# Shaping a minibinder for a bacterial DUF3764 protein

The target is a bacterial DUF3764 domain-containing protein.

Target sequence: MTTVFLKFEIRNTFAEWEQSFYSHQPMARSAGIFHLYHGHAPDNEKKVCVVLNCLSEAHMQKFMAATGEDIAASGHILESTVTEMYVN

Starting binder: SFLDELRLSPAVRAELRALIDKARALQAKVNPFGRNIRRYWRAANAVELVRHIVDESGEGDPGSPATQRIIARSRRLLREAIETFAELAQ

Structure prediction before any mutation:
Amino acid sequence: MTTVFLKFEIRNTFAEWEQSFYSHQPMARSAGIFHLYHGHAPDNEKKVCVVLNCLSEAHMQKFMAATGEDIAASGHILESTVTEMYVN
Amino acid sequence: SFLDELRLSPAVRAELRALIDKARALQAKVNPFGRNIRRYWRAANAVELVRHIVDESGEGDPGSPATQRIIARSRRLLREAIETFAELAQ
């Protein structure tokens, strides 16, 4: 299992981004990408943090490649993304 | 990934698939966007994790203690997900 920490910015409201995030969860689960946490900075709802538990880094890379346009359309500013990965 | 080395017997695979099917039948009755969304996600994640174990593992004799622990955990995760979906479907 690979734990992925994502930090990024959104161009819309957190509520709007979150609704799109919810709608993608069935597809993410089917791809082996499991939500652990999502939220925003206490003083800036545009600064978002997502924590995922993935079957592997390869599963995460494949999912991001397949869904990049949908993720950008959700309000996620792709170029703002900082990614850290941990294994156990 | 741990899935590359994981082996399941046909009997274990069939047992886990039957539990997955039962969990999914109950899951279909639950509103995924209610105030219990975190409980829903935890149960839904558990079902899909075990589905990946069943679908992506090799077939064979699961001889190792590590494999036996994964199988036991998979049973527990599915039983807990079934209970969760049954409660949320009420």

However plausible, the structures and binding effects described here are computed predictions, not measurements.

## The binder's second helix and nearby loops

What happens when the binder takes loop mutations L3F and F33Y, plus A44I and E56D in helix 2?

Prediction: Binding is greatly reduced. Originally, L3, F33 and A44 rest against target L55, Y22 and R29 respectively, and E56 hydrogen-bonds to target H59. The variant has no reliable bound arrangement, so the cause is unclear.

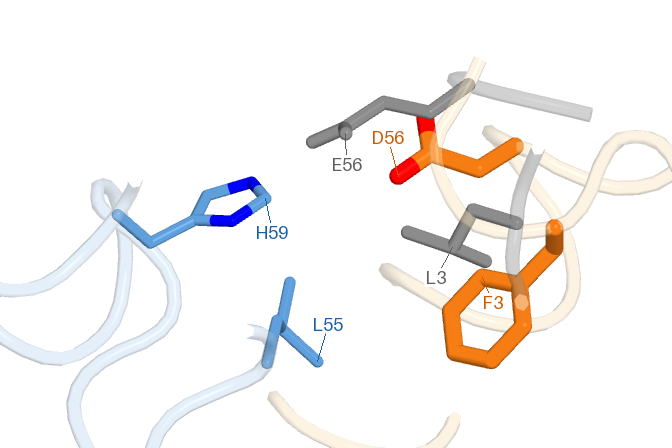
L3F and E56D near target L55 and H59, with old side chains gray, new ones orange and target residues blue. Throughout, dashed lines are the polar contacts of just the one model drawn; only those that persist from model to model count as bonds in the text.

What does W41I do in helix 2?

Prediction: It comes out ahead and becomes the incumbent, the design that later rounds build on. The tryptophan touches target F21, Y22, Q25, H35 and H38, while isoleucine keeps only Y22 and Q25. Lost contacts do not explain a gain, but the smaller side chain may let the helix settle more comfortably.

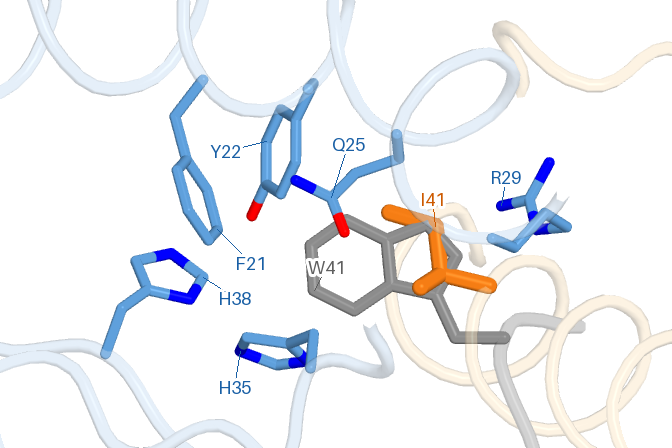
W41I with target F21, Y22, Q25, R29, H35 and H38.

## Along the target's R29 to G32 stretch

How do A44W and H52V fare in helix 2?

Prediction: The pair is computed to be highly unfavorable, with no dependable placement. Valine cannot reproduce the hydrogen bonds from H52 to the backbone of target R29 and S30, and tryptophan may crowd target R29 where alanine fits. Either could be responsible.

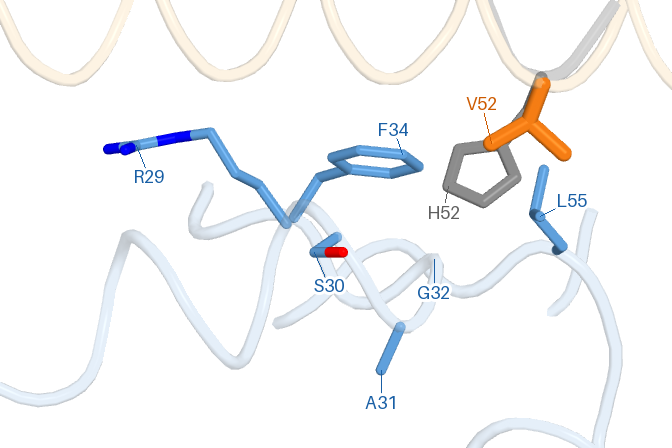
H52V laid onto the earlier pose, with target R29 through G32, F34 and L55.

What about loop mutation F2L with I37W, N45Q and H52Y in helix 2?

Prediction: Expected affinity decreases sharply. In the incumbent, F2 meets target M1 and L55, I37 meets target Y22, and N45 and H52 supply hydrogen bonds. All three helix mutations add bulk, which might disrupt the fit, but the new arrangement is uncertain.

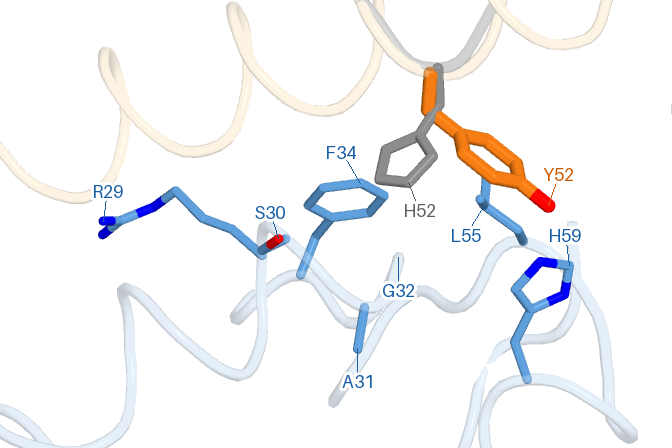
H52Y laid onto the earlier pose, near target R29 through G32, L55 and H59.

Where do the helix 2 mutations A44D and H52Q leave the design?

Prediction: It comes out far behind, without a trustworthy bound structure. Aspartate could in principle pair with target R29, and glutamine can donate hydrogen bonds. Bonds to a backbone demand precise geometry, however, which glutamine may not share with histidine.

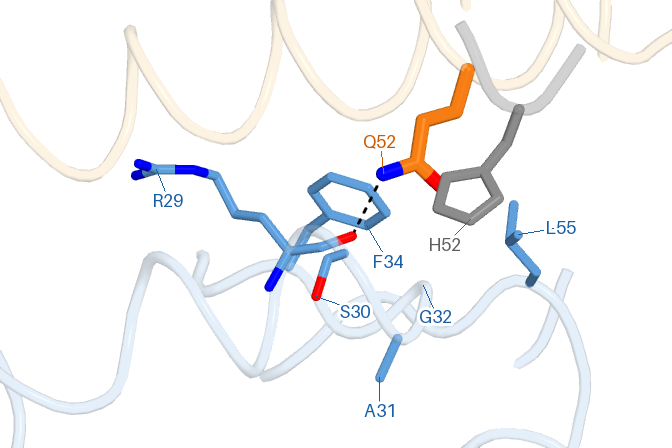
H52Q with target R29 through G32, F34 and L55.

## From the connecting loop into helix 2

What is the effect of N31D, in the binder loop before helix 2?

Prediction: Binding is essentially unchanged, and the incumbent stays. Neither side chain keeps a lasting contact with the target.

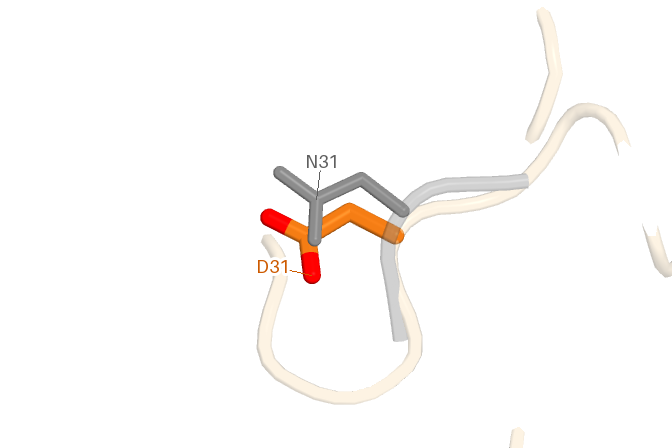
N31D, with no target residue close enough to draw.

How does helix 2 respond to A44V and L49K?

Prediction: These mutations are expected to weaken binding severely, and the variant cannot be reliably placed. L49 lies against target M1 and F34, a hydrophobic patch that probably suits charged lysine poorly. Branched valine may also be awkward beside target R29.

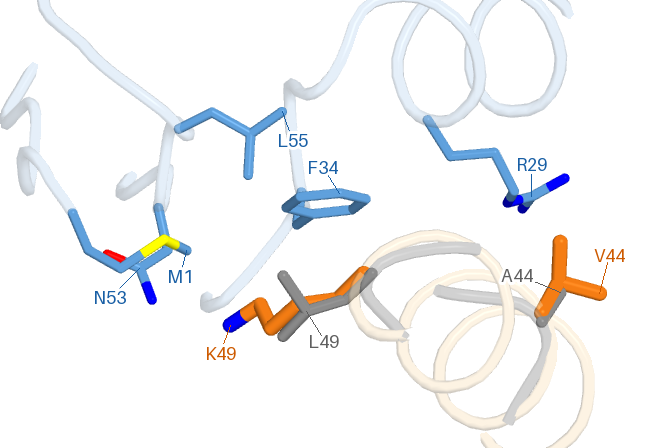
L49K and A44V laid onto the earlier pose, with target M1, R29, F34, N53 and L55.

What follows from R38S in helix 2 and S57A in the loop after it?

Prediction: Modelled binding is reduced. R38 forms a salt bridge with target E18 and a hydrogen bond with target H38, and serine loses both. Binder position 57 has no regular contact either way, making R38S the likelier cause.

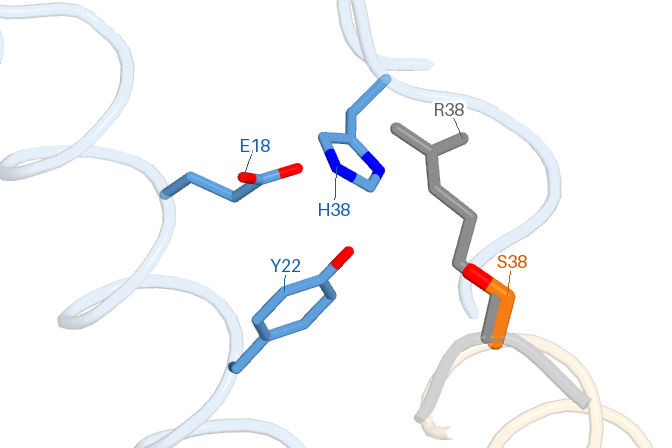
R38S with target E18, Y22 and H38.

And R38L together with E48D, both in helix 2?

Prediction: Computed affinity increases, and both mutations join the incumbent. Leucine gives up arginine's polar bonds and only grazes target Y22, H35 and H38. D48 lies against target R29 as glutamate did, while binder N45 regains a hydrogen bond to the backbone of target H35. The salt bridge to target E18 thus appears dispensable, though neither mutation can take sole credit.

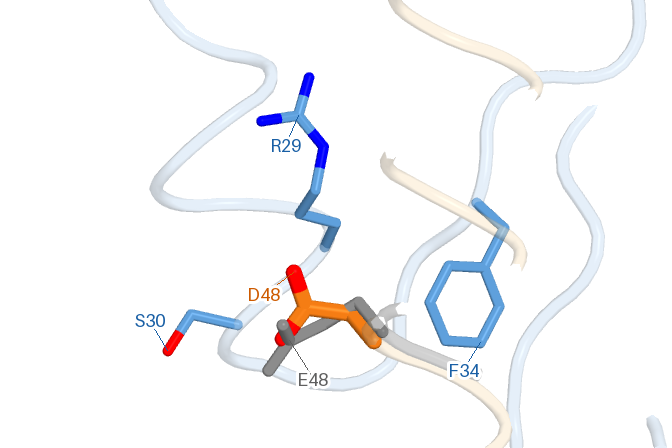
E48D with target R29, S30 and F34.

What does A44K do alone, midway along helix 2?

Prediction: It is strongly unfavorable for binding, leaving no credible docked structure. Alanine's methyl group sits against target R29, where a long, positive lysine plausibly brings both crowding and repulsion.

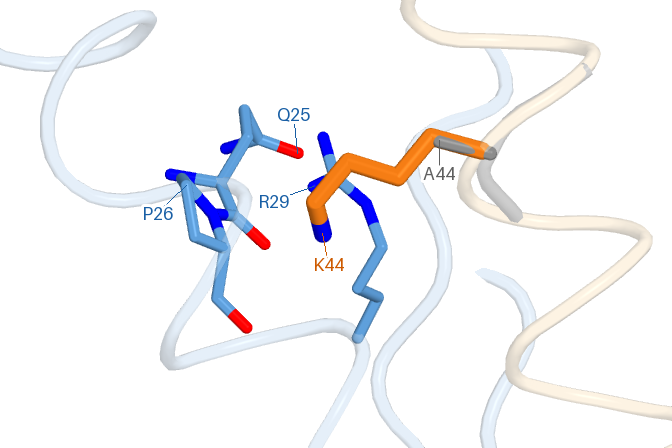
A44K laid onto the earlier pose, with target Q25, P26 and R29.

## The N-terminal loop and the target's hydrophobic patch

How do F2H and L3D in the binder's opening loop combine with N45F and E56R in helix 2?

Prediction: The variant falls far behind, and its placement is unresolved. Polar residues replace the hydrophobic pair covering target M1 and L55, and phenylalanine cannot make N45's hydrogen bond to target H35. E56 only brushes target L55 and H59 in the incumbent. The individual effects cannot be separated.

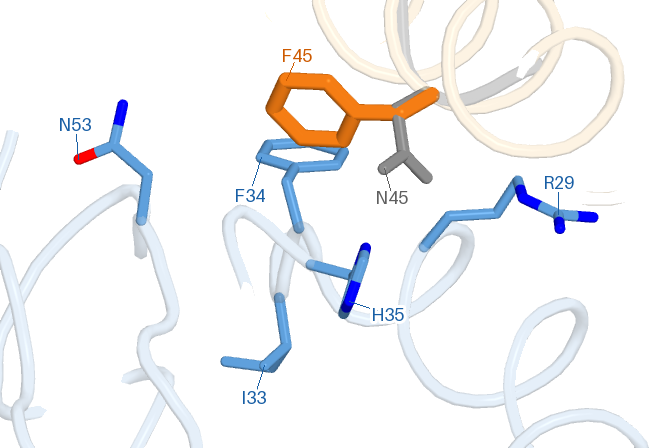
N45F laid onto the earlier pose, with target R29, I33, F34, H35 and N53.

What if that loop takes F2Y and L3V while helix 2 takes L38V and I41V?

Prediction: Expected affinity decreases steeply, with no convincing bound model. Each valine shortens a side chain, perhaps loosening the fit against target L55, Y22 and Q25, while tyrosine adds a hydroxyl near hydrophobic surface. Conservative changes can be costly in combination.

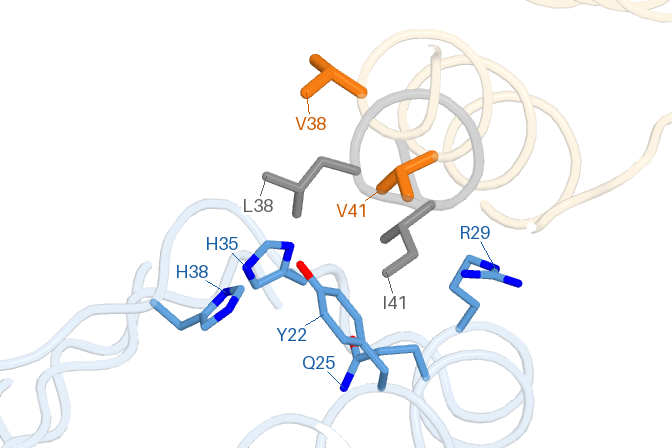
I41V and L38V with target Y22, Q25, R29, H35 and H38.

What comes of L38M and L49Y in helix 2?

Prediction: Binding is about the same, so neither is kept. Methionine rests on target H35, which leucine only skims, and tyrosine adds target L55 to the contacts with M1 and F34. The extra contact brings no clear computed advantage.

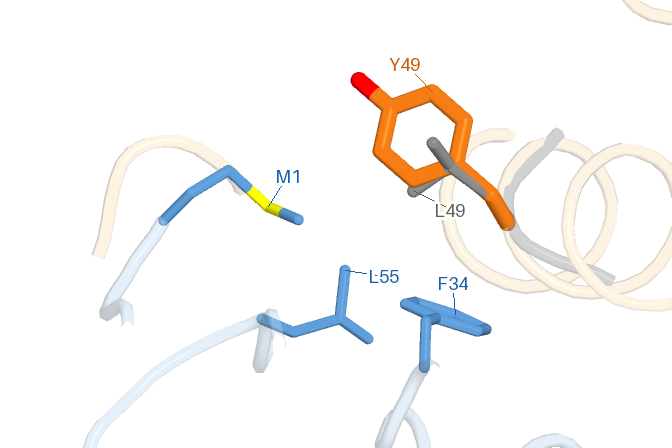
L49Y with target M1, F34 and L55.

## The supporting helices and the face of helix 2

Does A28E in helix 1 change anything?

Prediction: It is roughly neutral for binding and is not carried forward. Neither alanine nor glutamate engages the target consistently.

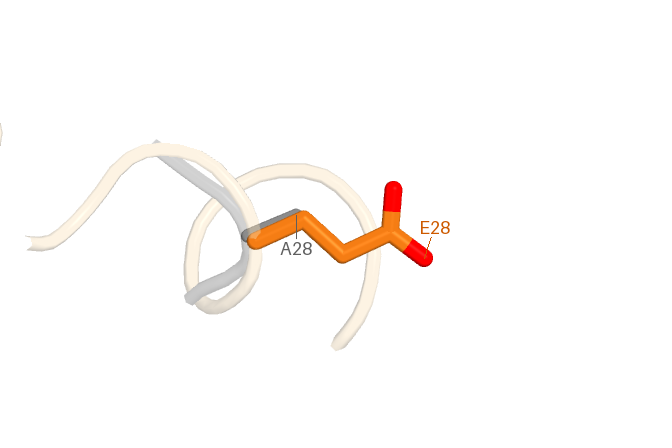
A28E, with no target residue near enough to show.

How does A44D fare alongside D48W in helix 2?

Prediction: This round comes out far behind. D44 forms a salt bridge with target R29, and W48 spreads beyond that arginine to target S30 and F34. Meanwhile, H52 loses its hydrogen bonds to the backbone of target R29 and G32, suggesting that the new contacts shift the helix.

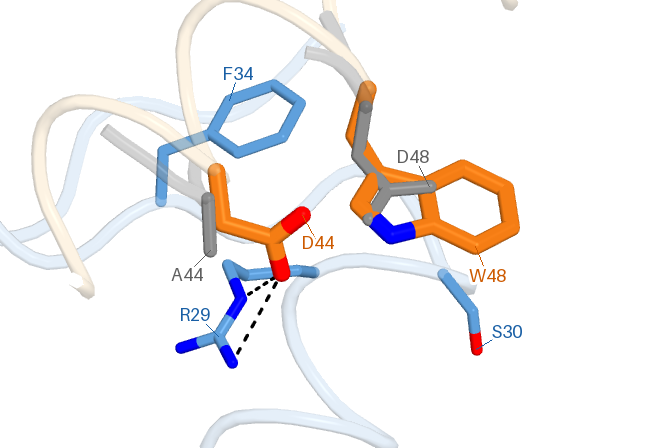
D48W and A44D with target R29, S30 and F34.

What about H52D by itself, further along that helix?

Prediction: Modelled binding is drastically reduced, and no reliable complex emerges. H52 hydrogen-bonds to the backbone of target R29, S30 and G32 and leans on target L55. Aspartate is shorter and, when charged, cannot donate to backbone carbonyls, which probably explains the loss.

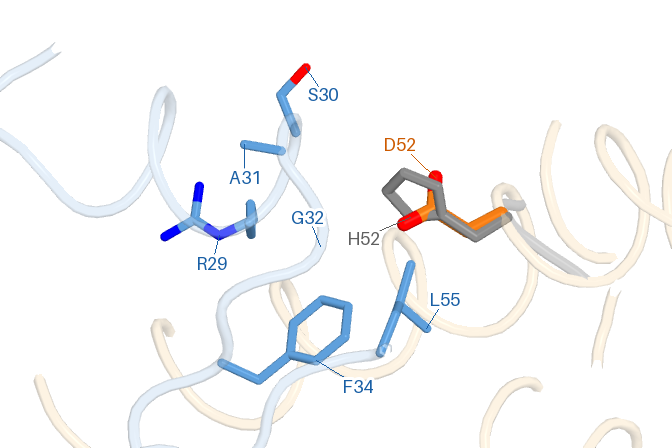
H52D laid onto the earlier pose, with target R29 through G32, F34 and L55.

What results from L26A in helix 1, loop mutations N31D and F33S, and A66E in helix 3?

Prediction: The set is expected to strengthen binding and becomes the incumbent. None of these positions holds a steady target contact before or after, as F33 has already left target Y22. Binder N45 even loses its hydrogen bond to target H35. The contacts do not explain the gain, and N31D alone is neutral in an earlier round.

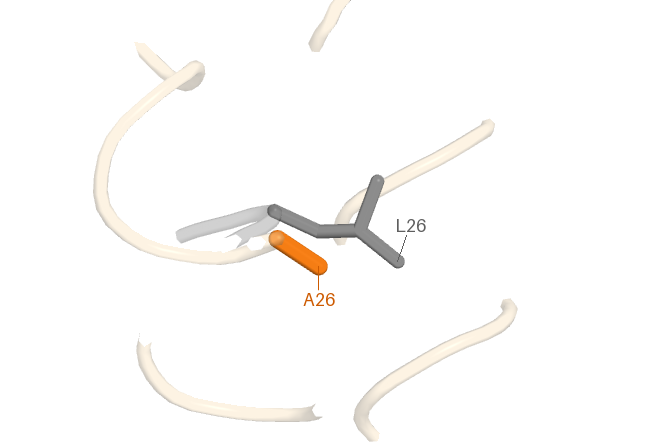
L26A, with no target residue within drawing range.

How do Y40L and H52I play out in helix 2?

Prediction: Computed affinity decreases, and the incumbent stays. Y40's faint contact with target R29 disappears. I52 still touches target L55 but loses the backbone hydrogen bonds. Binder F2 and L49 also part from target M1, and L3 from target L55, so H52 may help position its neighbors.

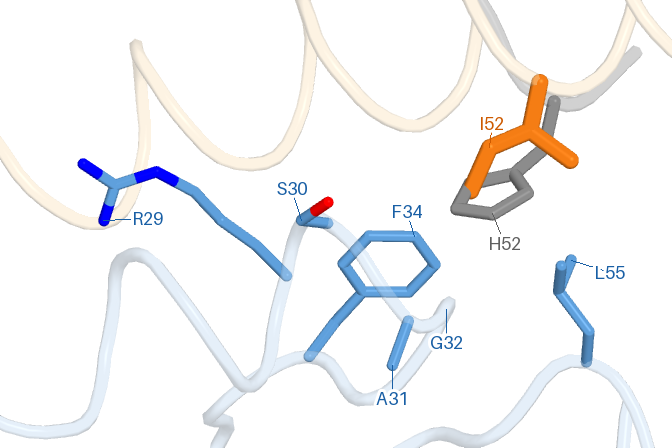
H52I with target R29 through G32, F34 and L55.

## What this target wants from a binder

The best design carries L26A, N31D, F33S, R38L, W41I, E48D and A66E. It comes out far ahead of the start in the prediction, with a confidently modelled interface.

Final binder: SFLDELRLSPAVRAELRALIDKARAAQAKVDPSGRNILRYIRAANAVDLVRHIVDESGEGDPGSPETQRIIARSRRLLREAIETFAELAQ

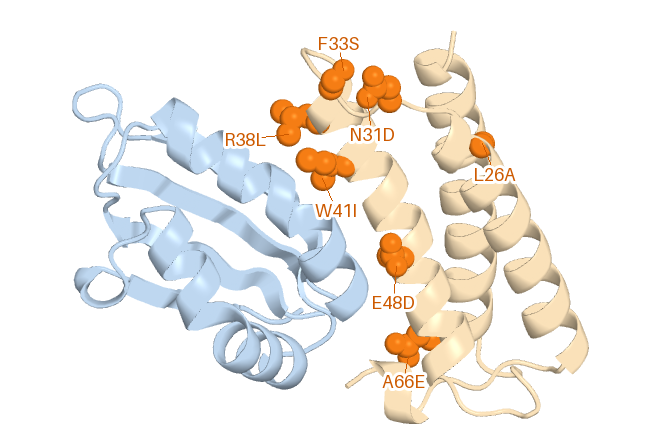
The whole final complex, with the target pale blue, the binder pale orange and side chains that differ from the start as orange spheres.

The predictions favor an interface carried by helix 2, with histidine at position 52 bonding to the backbone of target R29, S30 and G32, and a small alanine at 44 against target R29. Every variant replacing either falls behind, although only H52D and A44K are tested alone. In the final model, acidic D48 forms a salt bridge with target R29, N45 rests on target R29 and F34, and R51 and E56 hydrogen-bond to target S30 and H59 respectively.

Around this polar center, the predictions favor hydrophobic side chains: F2, L3 and L49 over the patch of target M1, F34 and L55, and I37 and I41 on target Y22. Isoleucine is preferred to tryptophan at 41, while methionine at 38 and tyrosine at 49 are tolerated together in place of leucines. The changes to avoid appear to be added bulk or charge at 44, charged residues facing the hydrophobic patch, and new contacts that cost H52 its hydrogen bonds.